A methionine in a loop of the bacterial integron gene cassette protein is the landmark of this binding site, which also includes an arginine and a threonine on a helix and several acidic side chains. The binder is a helical miniprotein of 74 residues. All structures and effects here are computed, not measured, and rest on how a prediction model rates the interface.

Target sequence: MSAIEYKNNGFQLSLDPLEFEERTSSIAFSISISLKTKPDHSLLTQSIEYKYPHVWVETDELNRFEKELMENPKARLRNMSGCVLFSVYEIEGVTHFEINPEGEHGSSKENRINAKVLLGAGVKQALSLSFSGYPKWW

Starting binder: HMTRKELLFRIADIIDEIAEERGGVDLKLAREIFAAIKQSVLDEVKENGGFSEEQLREVIERKFEAALEEFRNQ

Predicted complex (target, then binder):
């Protein structure tokens, strides 16, 4: 089984399937998100790497996320517990990618890690093609 | 109080039990029934503020039979 993958301009998103649970029609993914910025005139390079090493996502949720990417201003991918893993939305044509936007419910409130990154124009649509072009083997 | 994940597995368990008791529902059809009714069951649990095990089973049995009837009328 291949990964759902998007890579452009230092941004990479990978959803790598690890397991399939047939009873609930759910996939365990290893999700990797990275961004490396190389601004033309900056002396500083910034990077973020964020991983969900093993998270369950229902296949219905994956389908809904794909549809939201195509049709809605904001798309959210949730794990099986209902927690938002990341969201993708456009403001004035610029794609925003937000990691763990609501924080994991039930995790340590003092150690919550969130991130929001700007990906530029047209990335939300390009992401939708990565998800829609993925062969659904389930 | 069950988490959403625990509920989904319990719904799948109950559907499998009903299918076994009833007969005439193979594994593929049981999975289709799960997919068809899971969101409706979750919604009713949330609207009611939770269910006892007996209440949960009664709701699932009703929706199971409705879904099965719908599949067989195709």
């Amino acid at each position: 089984m291949s990964a759902i993958e998007y890579k452009n301009n230092g941004f990479q998103l990978s959803l790598d399937p690890l397991e399939f649970e047939e009873r609930t029609s759910s996939i365990a993914f290893s999700i990797s998100i990275s961004l490396k910025t190389k601004p033309d005139h900056s002396l500083l390079t910034q990077s973020i790497e964020y991983k969900y090493p093993h998270v369950w996502v229902e296949t219905d949720e994956l389908n809904r996320f794909e549809k939201e990417l195509m049709e809605n201003p904001k798309a959210r991918l949730r794990n099986m517990s209902g927690c938002v893993l990341f969201s993708v939305y456009e403001i004035e044509g610029v794609t925003h990618f937000e990691i763990n936007p609501e924080g994991e419910h039930g995790s340590s409130k003092e150690n919550r890690i969130n991130a929001k990154v700007l990906l530029g124009a047209g990335v939300k649509q390009a992401l939708s093609l990565s998800f829609s072009g993925y062969p659904k083997w389930w | 109080h069950m988490t959403r994940k625990e509920l989904l597995f319990r719904i799948a368990d109950i559907i499998d039990e009903i299918a076994e008791e009833r007969g005439g529902v193979d594994l593929k059809l049981a999975r289709e029934i799960f997919a068809a009714i899971k969101q409706s069951v979750l919604d009713e649990v949330k609207e009611n503020g939770g269910f006892s095990e007996e209440q949960l089973r009664e709701v699932i049995e009703r929706k199971f039979e409705a879904a099965l009837e719908e599949f067989r009328n195709q």

At the start, binder helix 1 surrounds that methionine, Met80, with Arg4, Lys5, Leu8 and Phe9, and meets target Arg23 with Ala12, Asp13 and Asp16. Helix 2 contributes Arg31, Phe34 and Lys38. All mutations are in the binder.

## Lys38Ile

Lys38Ile is a far poorer predicted binder than the starting design. The lysine forms salt bridges with target Glu58 and Asp60, which an uncharged isoleucine cannot do. That loss is a likely cause, though the variant cannot be placed reliably on the target.

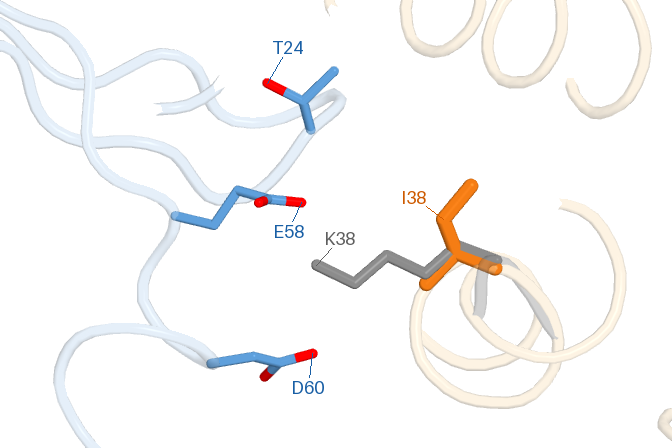
Lys38Ile laid onto the earlier design's pose near target Thr24, Glu58 and Asp60, with the old side chain gray, the new one orange and target residues blue. Each close-up shows one of several predicted models, with close polar atoms joined by dashes; the text goes by what most predictions agree on, which may be fewer bonds.

## Arg22Val

Arg22Val is predicted to be roughly neutral and is not kept. Neither side chain makes a lasting contact with the target from this helix 1 position, which probably explains why so different a residue is tolerated.

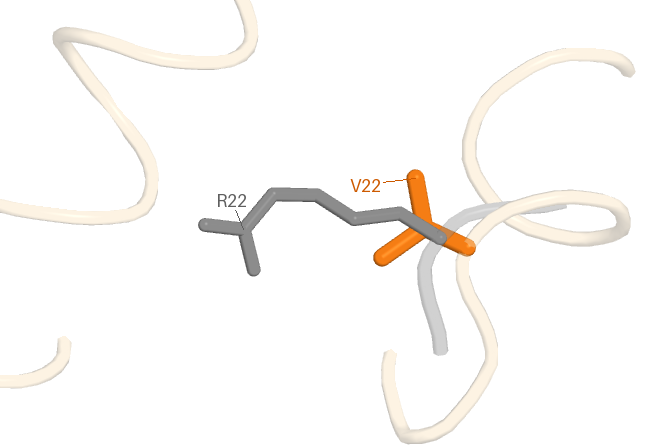
Arg22Val, with no target residue close enough to be drawn.

## Ala12Arg

With Ala12Arg, predicted binding is much weaker than at the start. The small alanine rests against target Arg23. The variant's pose is uncertain, but an arginine here would bring both bulk and a like charge up to that residue.

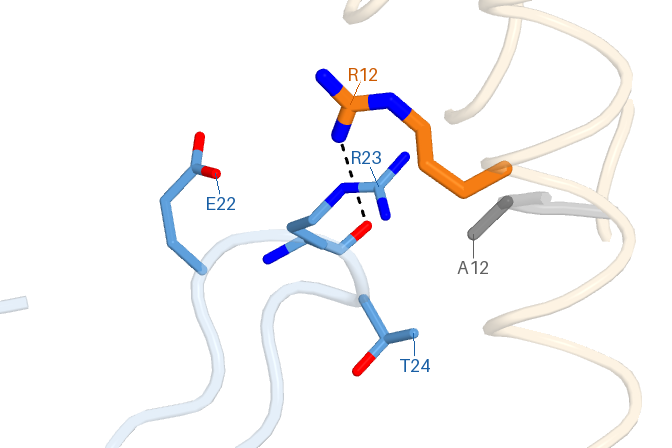
Ala12Arg beside target Glu22, Arg23 and Thr24.

## Lys5His/Phe34His

The Lys5His/Phe34His variant scores below the starting design. Binder Lys5 originally lies against target Met80, and Phe34 against target Thr24. Compact, polar histidines may cover these surfaces less well, but there is no dependable pose to show it, and the two effects cannot be separated.

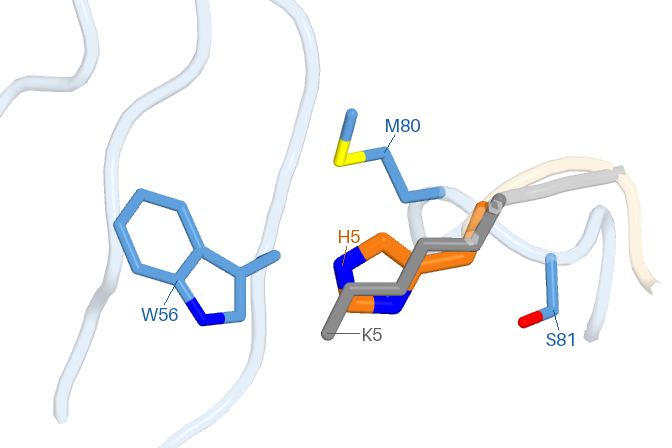
Lys5His with target Trp56, Met80 and Ser81.

## Lys5Tyr/Lys38Arg

Together, Lys5Tyr/Lys38Arg are predicted to be strongly deleterious, and the starting design stays. Tyrosine puts a rigid ring where a flexible chain meets target Met80. Arginine keeps the charge that pairs with target Glu58 and Asp60 but alters its reach and shape. Either could be responsible, as the model finds no convincing arrangement for the complex.

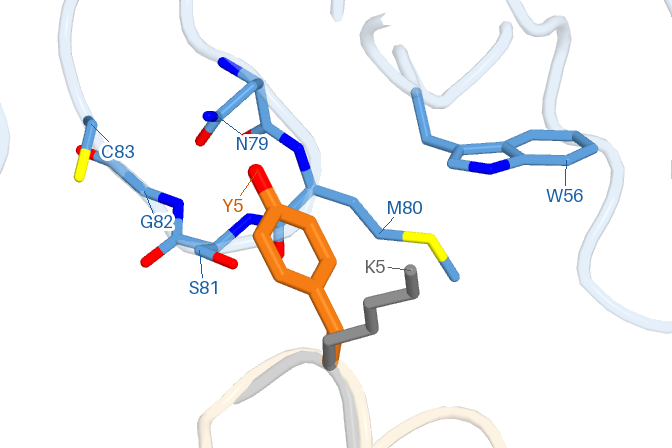
Lys5Tyr laid onto the earlier design's pose, with target Trp56 and the stretch from Asn79 to Cys83.

## Lys5Ala/Lys38Trp

Lys5Ala/Lys38Trp scores far below the starting design. Alanine leaves little side chain to touch target Met80, while tryptophan offers the acidic Glu58 and Asp60 a large neutral ring. Both changes plausibly cost contacts, although the new geometry is unresolved.

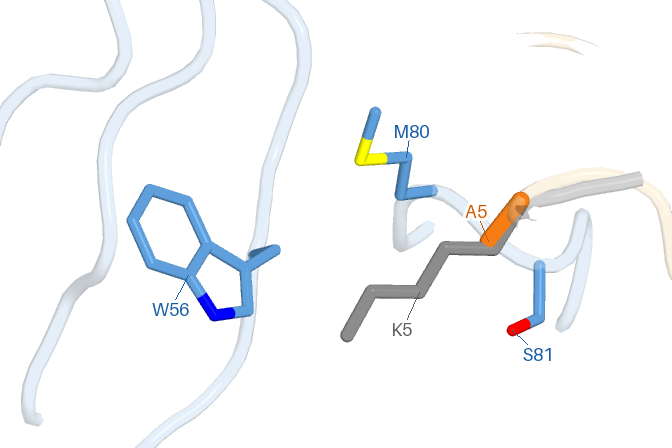
Lys5Ala superposed on the earlier design's pose, near target Trp56, Met80 and Ser81.

## Lys38Tyr

On its own, Lys38Tyr is predicted to destabilize the starting complex greatly. Tyrosine can donate a hydrogen bond but cannot replace the salt bridges to target Glu58 and Asp60, and no clear binding mode emerges. Taken with the isoleucine result, this suggests that position 38 needs its positive charge.

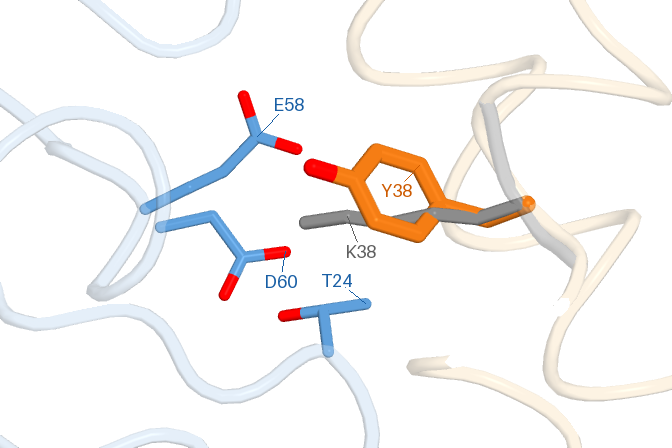
Lys38Tyr laid onto the earlier design's pose, with target Thr24, Glu58 and Asp60.

## Leu8Tyr/Asp16Gln

Predicted binding is far weaker for Leu8Tyr/Asp16Gln than for the starting design. Binder Leu8 sits against target Met80, and Asp16 forms a salt bridge with target Arg23. The tyrosine may crowd the methionine, and the glutamine gives up a complementary charge. With both changed and the pose in doubt, neither can be singled out.

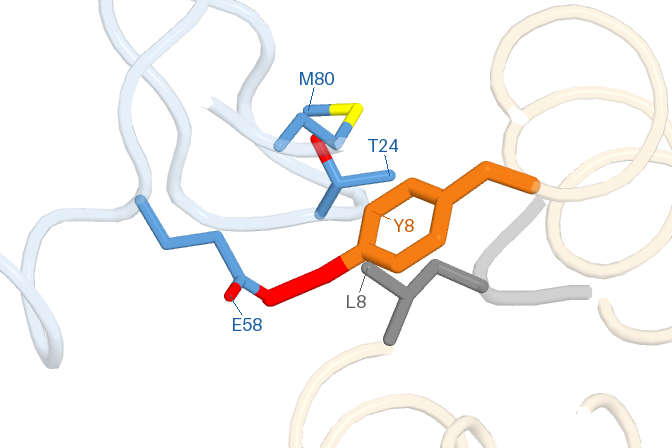
Leu8Tyr among target Thr24, Glu58 and Met80.

## Leu27Lys/Phe34Tyr

Leu27Lys/Phe34Tyr is a better predicted binder than the starting design and becomes the best design so far. Tyr34 leans on target Thr24 as the phenylalanine does, and position 27 has no persistent target contact with either residue. The contacts therefore do not explain the gain. A ring with a hydroxyl may suit the partly polar threonine, or lysine may suit the binder's surface, but neither mutation is tested alone. Both are carried forward.

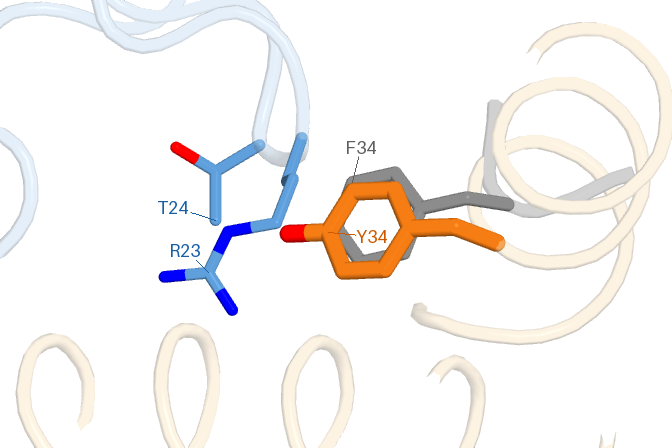
Phe34Tyr next to target Arg23 and Thr24.

## Arg4His/Arg31His

Added to the best design so far, Arg4His/Arg31His is predicted to be highly deleterious. Binder Arg4 forms a salt bridge with target Glu58, hydrogen-bonds to the Met80 backbone and touches Ser81, while binder Arg31 lies along target Glu22 and Arg23. Histidine is shorter and mostly neutral, so it probably cannot reproduce these contacts. The variant's placement is too uncertain to say which loss matters more.

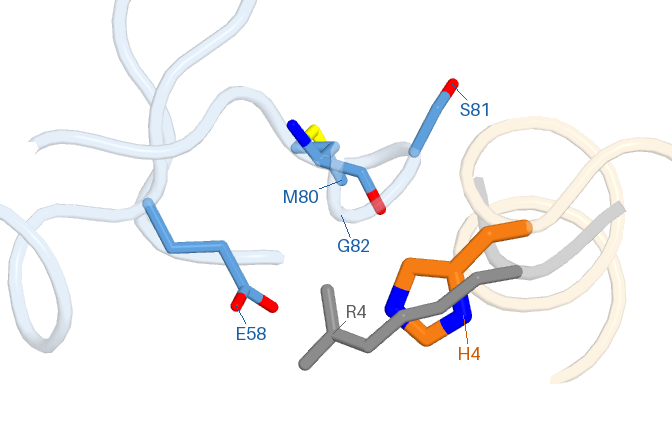
Arg4His with target Glu58, Met80, Ser81 and Gly82.

## Lys5Met

Lys5Met is predicted to stabilize the complex and joins Leu27Lys/Phe34Tyr in the best design so far. In that background, Lys5 touches target Trp56 and Met80. Methionine keeps both contacts and also reaches Ser81. The position seems to reward a long, flexible, nonpolar chain, which methionine supplies without bringing a charge next to two hydrophobic residues.

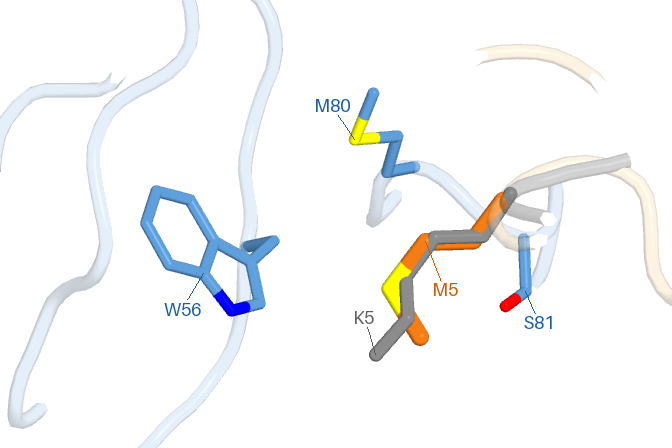
Lys5Met beside target Trp56, Met80 and Ser81.

## Tyr34His

Tyr34His scores far below the best design so far. The histidine trades the packing against target Thr24 for a hydrogen bond to the backbone of target Arg23. Elsewhere, binder Phe9 gains contact with target Trp56, but binder Arg31 no longer rests on Arg23, and Lys38 loses its salt bridge to target Asp60. A new hydrogen bond apparently does not make up for the larger ring's packing and the other lost contacts.

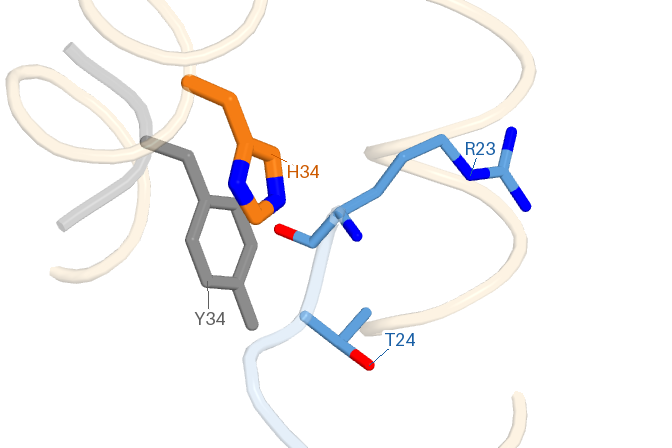
Tyr34His near target Arg23 and Thr24.

## Ala12Pro/Asp13Leu

Ala12Pro/Asp13Leu makes a much poorer predicted binder and is set aside. Both original residues engage target Arg23, the alanine by packing and the aspartate through a salt bridge. Proline tends to disrupt a helix, and leucine removes the negative charge. Either might account for the result, and the model offers no trustworthy pose to distinguish them.

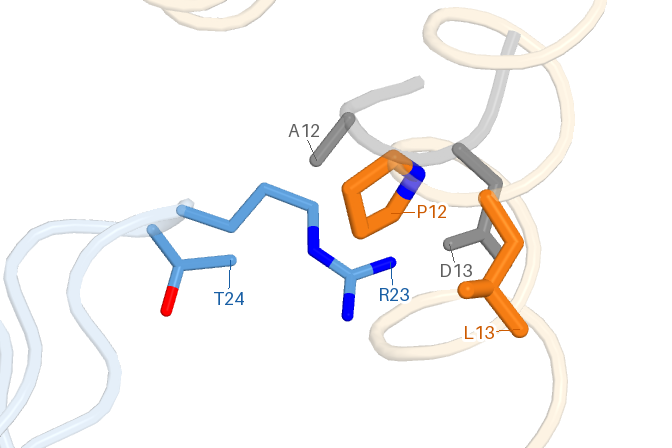
Ala12Pro/Asp13Leu with target Arg23 and Thr24.

## Arg4Leu

Arg4Leu leaves predicted binding far weaker than in the best design so far. A leucine side chain can form neither the salt bridge to target Glu58 nor the hydrogen bond to the Met80 backbone. The variant's position on the target is unclear, but this single mutation suggests that polar contacts matter at position 4, even beside a hydrophobic target residue.

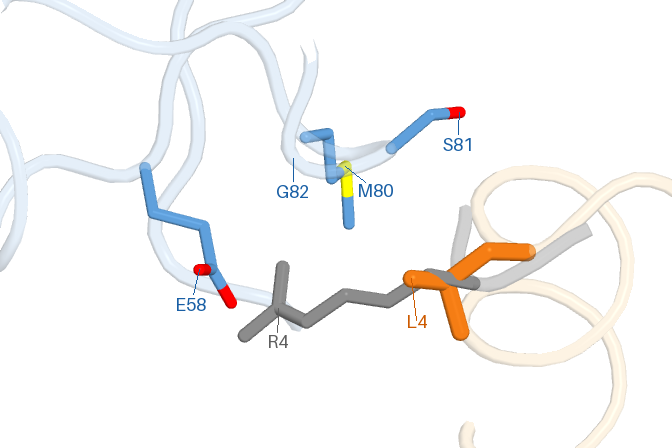
Arg4Leu near target Glu58, Met80, Ser81 and Gly82.

## Ala12Tyr

Ala12Tyr is predicted to destabilize the complex severely and is not carried forward. A large ring replaces the methyl group that touches target Arg23, and the binder no longer docks in a well-defined way. Since neutral tyrosine and charged arginine both fare badly here, lack of room is the simplest shared explanation.

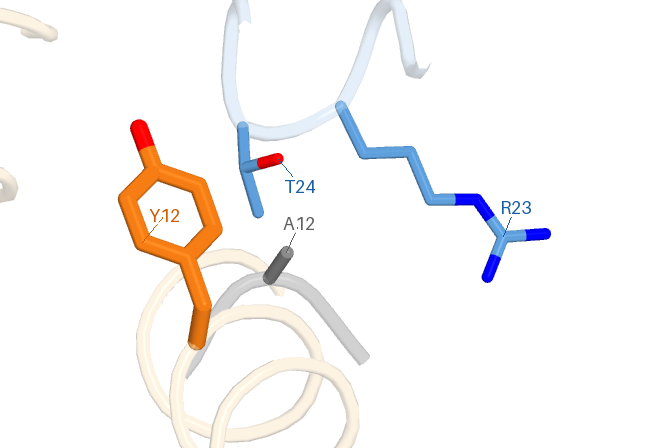
Ala12Tyr beside target Arg23 and Thr24.

## Arg31Lys

Arg31Lys scores above the best design so far and is kept. Before the mutation, Arg31 contacts target Glu22 and Arg23 and forms a salt bridge with Glu22. Lysine retains only the packing against Glu22, while binder Phe9 gains contact with target Trp56. Predicted binding thus improves despite a lost salt bridge. Easing a positive side chain away from Arg23 may help, as may the added aromatic contact.

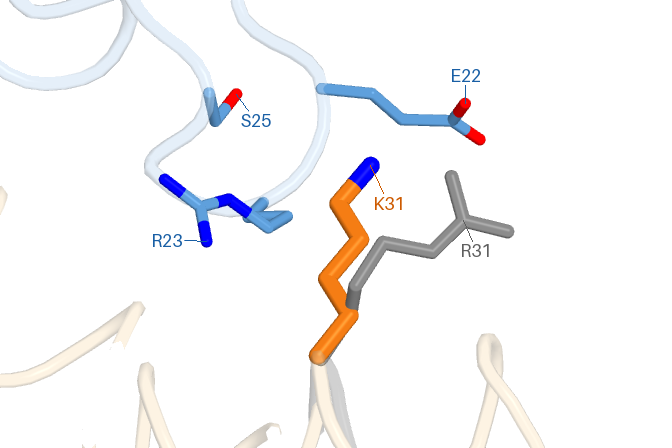
Arg31Lys with target Glu22, Arg23 and Ser25.

## The resulting design

The best design overall carries Lys5Met/Leu27Lys/Arg31Lys/Phe34Tyr. It is a far better predicted binder than the starting design, and its interface is modelled with confidence.

Final binder: HMTRMELLFRIADIIDEIAEERGGVDKKLAKEIYAAIKQSVLDEVKENGGFSEEQLREVIERKFEAALEEFRNQ

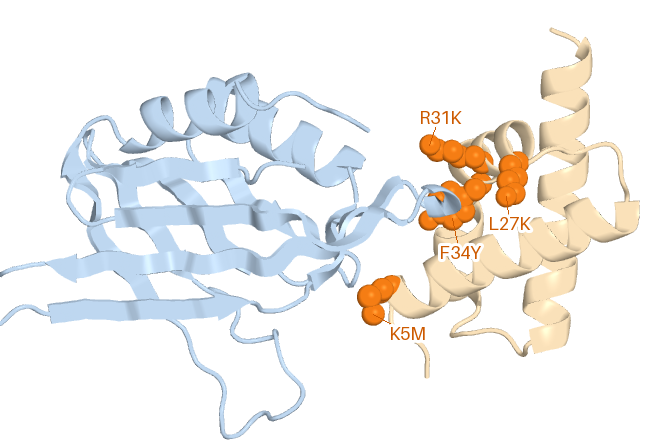
The whole final complex, with the target pale blue, the binder pale orange and the side chains that differ from the start as orange spheres.

## What this target wants

The predictions favor nonpolar packing around target Met80, flanked by matched charges. At binder position 5, flexible methionine is preferred to lysine. Leu8 and Phe9 complete the cover of Met80, with Phe9 also reaching target Glu21, Thr24 and Trp56, though neither position is tested alone.

On the acidic side, the predictions favor keeping binder Arg4 and Lys38, both of which pair with target Glu58 in the final model. Target Arg23 is met by a small alanine at position 12 and by Asp13 and Asp16, although the aspartates are changed only in double mutants. On helix 2, lysine is preferred to arginine at 31, and tyrosine or phenylalanine at 34 supplies a ring against target Thr24.

The changes to avoid, as modelled, are neutral residues at 4 or 38, bulk at 12 and histidine at 34. Proline within helix 1 and removal of the acids facing target Arg23 also look unfavorable, on less direct evidence.